Scientist: The target is a DUF669 domain-containing protein from Eubacteriales: MDNMKEMRNKVQDGKYDLTLEVAESAYFNTYDDVDTKSGEDLVRNYLRSNSDDACFNDIKINYNKNRHTVRVTAELNYSGNEHKDYSNRGRLM

The starting nanobody, numbered sequentially along its chain, is: QVQLVESGGGLVQAGGSLRLSCAASGSISRFFEVGWYRQAPGKQRELVAAIDIFGKLKYADSVKGRFTLSRDNAKNTVYLQMNSLKPEDTAVYYCNVWGRDEYWGQGTQVTVSS

Colleague: Every structure and every effect on binding here is a computer prediction, not a measurement.

Scientist: What does S29Y+W98D+G99N do to the starting binder?

Colleague: It is expected to hurt badly. Binder S29 in CDR1 hydrogen-bonds to target N29 and T30. In CDR3, W98 lies against the target's helical N45, R48 and S49, while G99 grazes the first two. The variant has no reliable placement. Replacing a broad ring with a small acid may remove needed surface, but any of the three changes could be responsible.

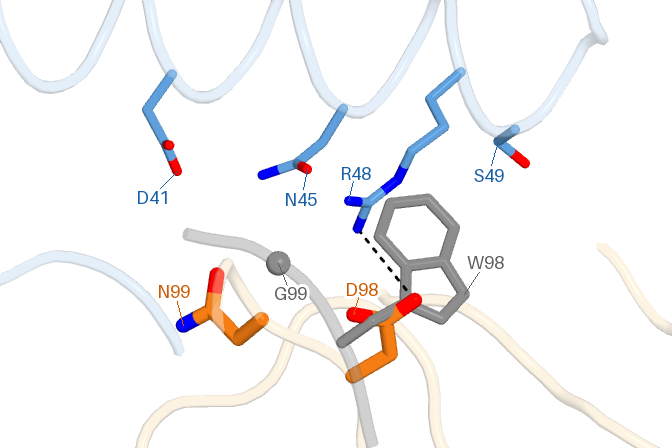
Binder W98D+G99N beside target D41, N45, R48 and S49, with old side chains gray, new ones orange and target residues blue. The close-ups each come from a single predicted structure, whose polar contacts are dashed; only those that persist from model to model count as bonds in the text.

Scientist: And F54L+W98K?

Colleague: This is also expected to hurt greatly. Binder F54 in CDR2 nestles among target M4, V22, L42 and Y46, and its backbone hydrogen-bonds to target N3. Leucine may fill that hydrophobic patch less well, while lysine at 98 would bring positive charge near target R48. The new contacts are too uncertain to check either idea.

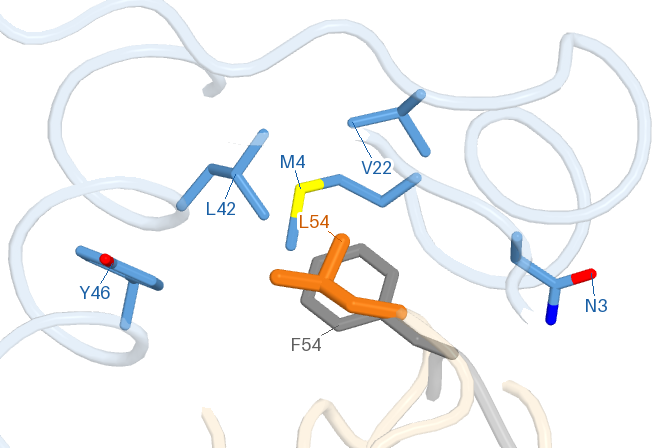
Binder F54L with target N3, M4, V22, L42 and Y46.

Scientist: What about F32I+Y59D?

Colleague: Expect it to hurt a lot, with no dependable binding arrangement. Binder F32 in CDR1 rests against target N45, Y46 and S49, and branched isoleucine may match that helix face less well than a flat ring. Binder Y59 in CDR2 has no lasting target contact, though an acid there could disturb the nanobody itself.

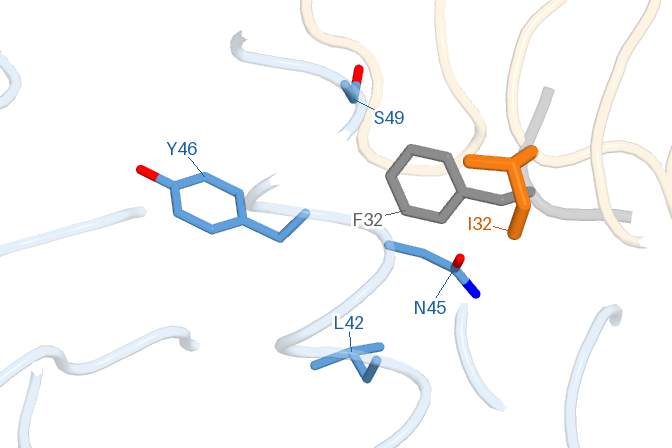
Binder F32I with target L42, N45, Y46 and S49.

Scientist: How does L57M+G99E fare?

Colleague: It is expected to hurt severely, which the contacts hardly explain. Binder L57 in CDR2 makes no consistent contact, and G99 only brushes the target. Glycine may allow a tight approach or a backbone bend that glutamate cannot, but the variant's position is too uncertain to tell.

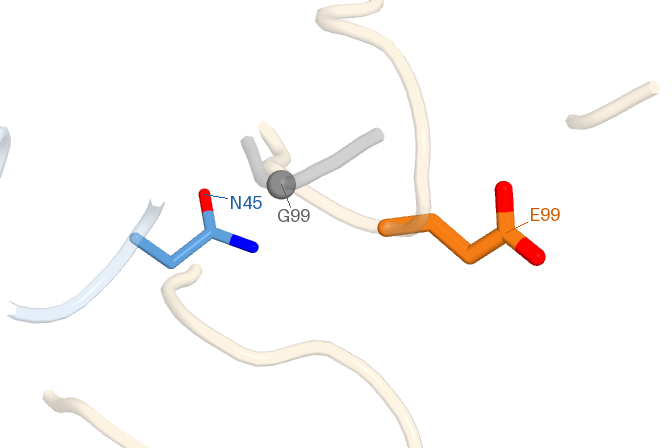
Binder G99E near target N45.

Scientist: Suppose the changes are smaller, Y59F+G99A?

Colleague: Even these are expected to hurt heavily, leaving the complex poorly defined. Binder position 59 loses only a hydroxyl, with no steady target contact to give up, and 99 gains only a methyl. That raises my suspicion that 99 needs glycine, without isolating it.

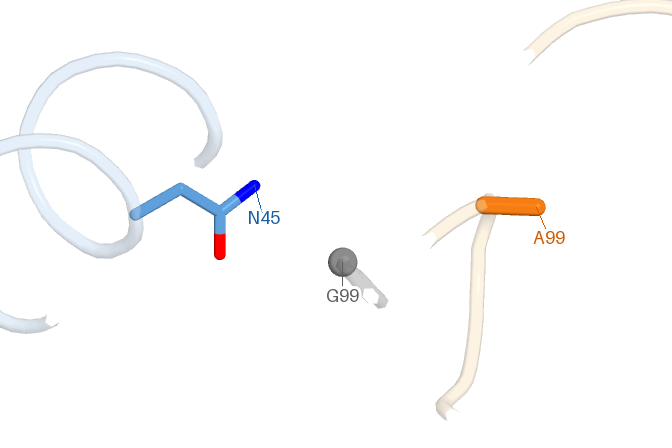
Binder G99A near target N45, overlaid on the earlier design's pose.

Scientist: What happens with R30S+F54A?

Colleague: The pair is expected to hurt sharply. Binder R30 in CDR1 hydrogen-bonds to the backbone of target T30 and forms a salt bridge with target D32. Serine is short and uncharged, and alanine at 54 would leave the hydrophobic patch largely uncovered. Either loss could explain why no convincing complex emerges.

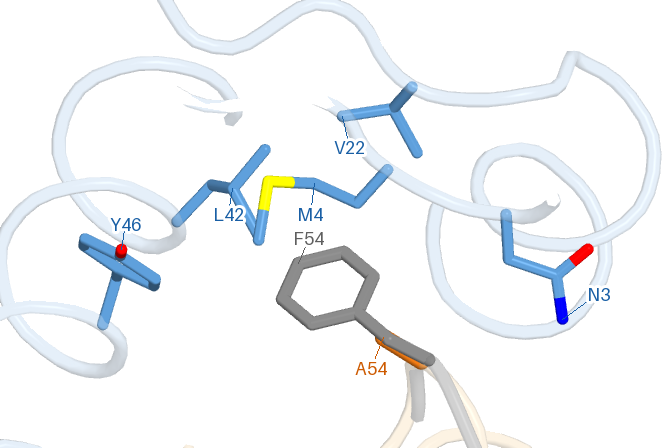
Binder F54A with target N3, M4, V22, L42 and Y46, overlaid on the earlier design's pose.

Scientist: And W98E+R100N, both in CDR3?

Colleague: They are expected to hurt by a wide margin, with no settled placement. Glutamate might seem a partner for target R48, but it gives up the binder tryptophan's broad contact. Asparagine also lacks the charge behind binder R100's salt bridge with target D41.

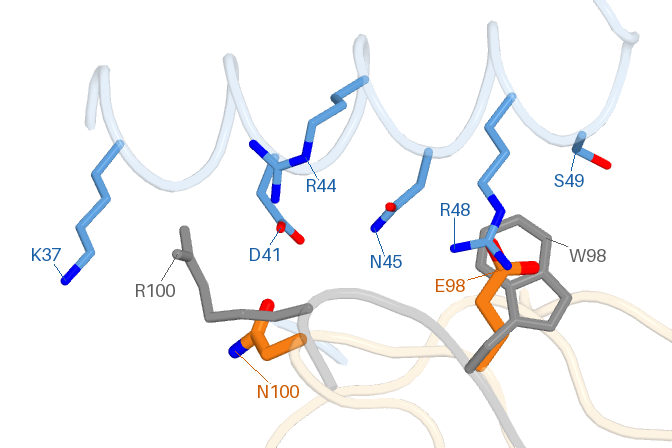
Binder W98E+R100N with target K37, D41, R44, N45, R48 and S49, overlaid on the earlier design's pose.

Scientist: What do you make of K58W+G99L?

Colleague: It is expected to hurt a great deal. Binder K58 in CDR2 hydrogen-bonds to target S49, including its backbone. A rigid tryptophan probably cannot imitate that flexible donor, and leucine may crowd the place glycine held. The model offers no trustworthy new contacts.

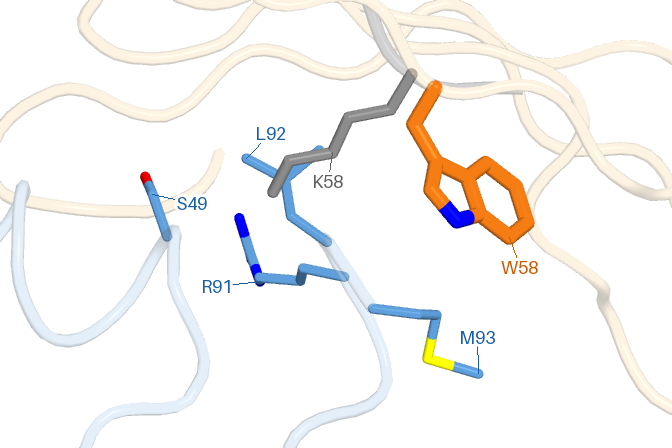
Binder K58W with target S49, R91, L92 and M93.

Scientist: How about I53F+F54Y?

Colleague: Again, expect it to hurt badly, with the binder's position uncertain. Binder I53 in CDR2 sits against target T30, where phenylalanine may be too bulky. Tyrosine keeps the ring at 54 but could push a polar hydroxyl into hydrophobic surroundings.

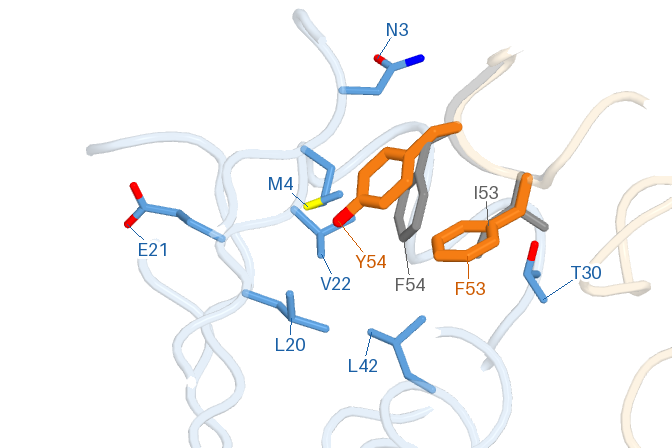
Binder I53F+F54Y with target N3, M4, L20, E21, V22, T30 and L42, overlaid on the earlier design's pose.

Scientist: What is the prediction for S29P+F32I?

Colleague: It is expected to hurt greatly, and the starting design remains the incumbent. Proline restricts the backbone and lacks an amide hydrogen, which could upset binder 29's bonds to target N29 and T30, though no reliable structure confirms that. F32I has now appeared in two poor variants, making the lost ring a reasonable suspect.

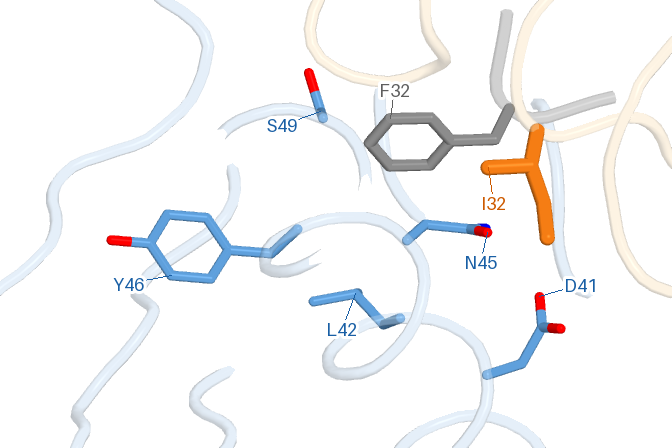
Binder F32I with target D41, L42, N45, Y46 and S49.

Scientist: What about R30K+G55Y+E102D?

Colleague: This combination is expected to help, and it becomes the incumbent. Binder K30 keeps the hydrogen bond to target T30 and the salt bridge with target D32, and now also leans against that threonine. In CDR2, binder Y55 just reaches target N3, where glycine made no steady contact. In CDR3, the shorter D102 retains the salt bridge with target R48. Both charge pairs survive and a little contact is added, but no single change can take the credit.

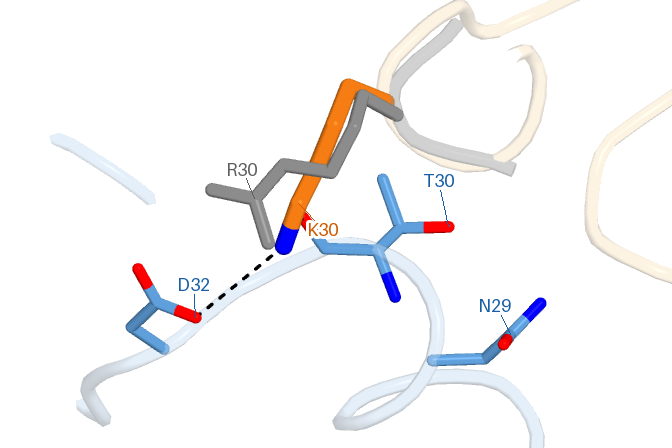
Binder R30K with target N29, T30 and D32.

Scientist: From that incumbent, what does K30N+G99L do?

Colleague: It is expected to hurt severely, and the complex becomes uncertain. Asparagine cannot supply binder K30's salt bridge with target D32 and may be too short for its contacts with target T30. The glycine at binder 99 is replaced too, so the cause is ambiguous.

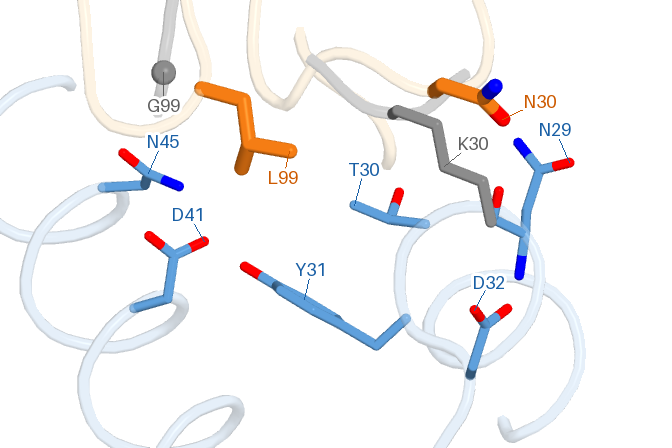
Binder K30N+G99L with target N29, T30, Y31, D32, D41 and N45.

Scientist: And S29H+W98F?

Colleague: These changes are expected to help, and both carry forward. Binder H29 does what serine does in the incumbent, touching target N29 and hydrogen-bonding to its backbone and to target T30. Binder F98 still covers target R48 and S49 but loses N45, while binder F32 gains contact with target L42. A smaller aromatic ring seems acceptable at 98, though the source of the gain is unclear.

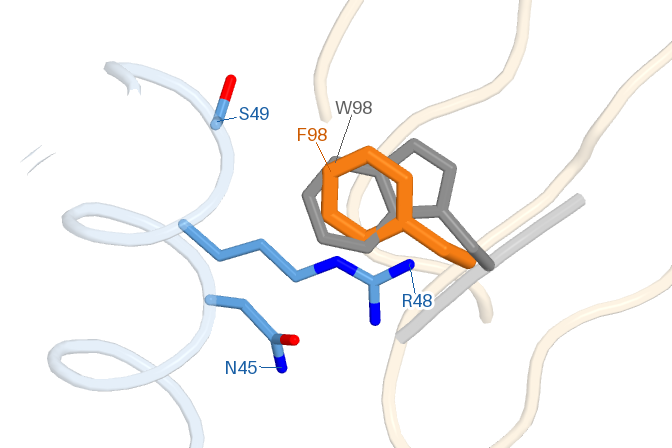
Binder W98F with target N45, R48 and S49.

Scientist: How does I53L+G99A compare?

Colleague: Against the new incumbent, it is expected to hurt a lot and has no credible placement. Leucine branches differently from binder I53, which might spoil the fit against target T30. Binder G99 only skims target N45, yet every variant replacing it has fared poorly, so loop shape or lack of room may matter more than contact.

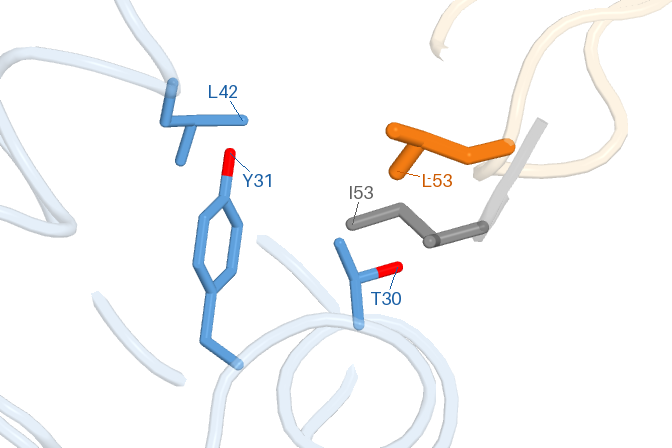
Binder I53L with target T30, Y31 and L42.

Scientist: What about H29R+D101A?

Colleague: It is expected to make little difference, so the incumbent stays. Binder R29 keeps histidine's contacts with target N29 and T30. The bond to that threonine uses the binder's backbone, which may be why several side chains can serve. At binder 101 in CDR3, neither aspartate nor alanine steadily touches the target.

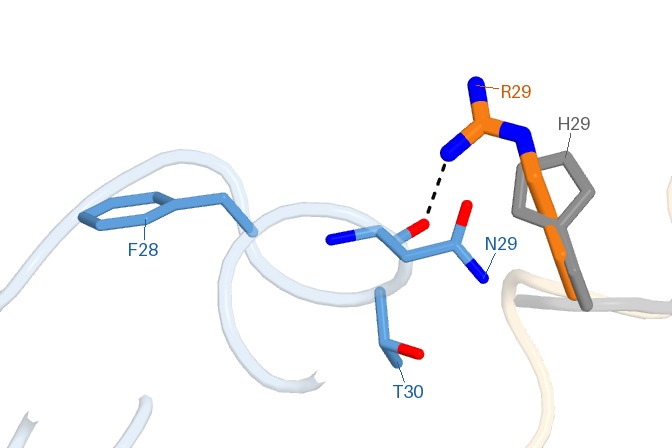
Binder H29R with target F28, N29 and T30.

Scientist: And E33G+F98L?

Colleague: Expect that to hurt heavily, with no clear bound arrangement. Glycine removes the side chain of binder E33, which hydrogen-bonds to target S49, and may loosen CDR1. Leucine takes away the flat ring at binder 98 that covers target R48 and S49. That fits a preference for an aromatic there, although the two effects cannot be separated.

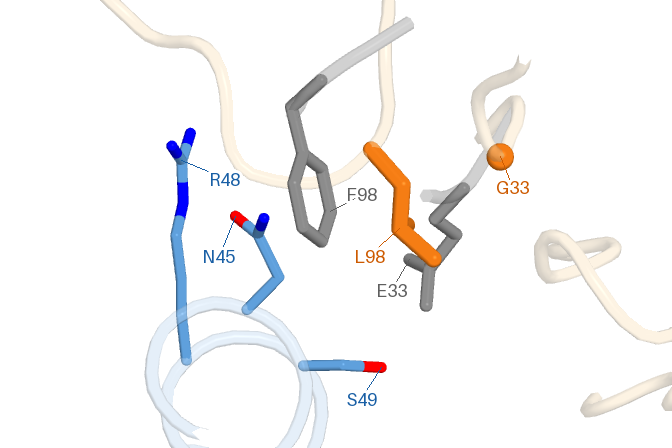
Binder E33G+F98L with target N45, R48 and S49, overlaid on the earlier design's pose.

Scientist: What does F98W+D101A do?

Colleague: It is expected to help, and it replaces the incumbent. The restored binder W98 reaches target N45 again, along with R48 and S49, while A101 still has no steady contact. Binder F32 loses its contact with target L42, and binder E33 its hydrogen bond to target S49. Since D101A also appears in a neutral variant, the larger ring is a plausible source of the gain, but neither change is tested alone.

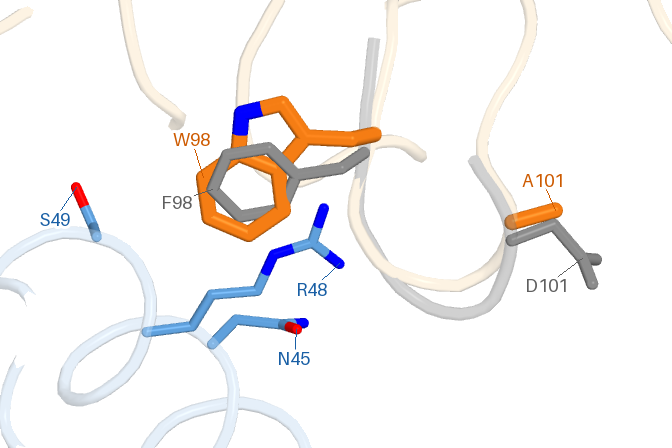
Binder F98W+D101A with target N45, R48 and S49.

Scientist: Which design is best overall?

Colleague: That one, which carries S29H+R30K+G55Y+D101A+E102D relative to the start. It has a confidently modelled interface and is expected to bind far better than the starting nanobody.

Its sequence is: QVQLVESGGGLVQAGGSLRLSCAASGSIHKFFEVGWYRQAPGKQRELVAAIDIFYKLKYADSVKGRFTLSRDNAKNTVYLQMNSLKPEDTAVYYCNVWGRADYWGQGTQVTVSS

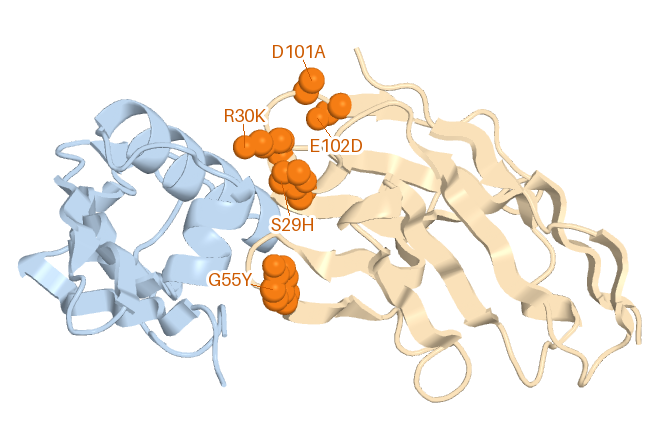
The final complex, with the target pale blue, the binder pale orange and side chains that differ from the start as orange spheres.

Scientist: So what does this target want from a binder?

Colleague: The predictions favor aromatic rings at three binder positions. F32 covers target N45, Y46 and S49, and F54 meets target M4, V22 and L42 while its backbone bonds to N3. At 98, tryptophan spans target N45, R48 and S49, with phenylalanine a workable alternative.

Around those rings, they favor a long positive side chain at binder 30 for target D32, an acid at binder 102 for target R48, binder K58 bonding to target S49, and binder I53 against target T30. Binder 29 accepts serine, histidine or arginine, each keeping the hydrogen bonds to target N29 and T30.

They argue against non-aromatic residues at binder 32, 54 or 98, tyrosine at 54, proline or tyrosine at 29, short neutral residues at 30, and replacing G99. Every variant combines changes, so these warnings are inferences, best supported where the same position recurs in poor variants, as G99 does.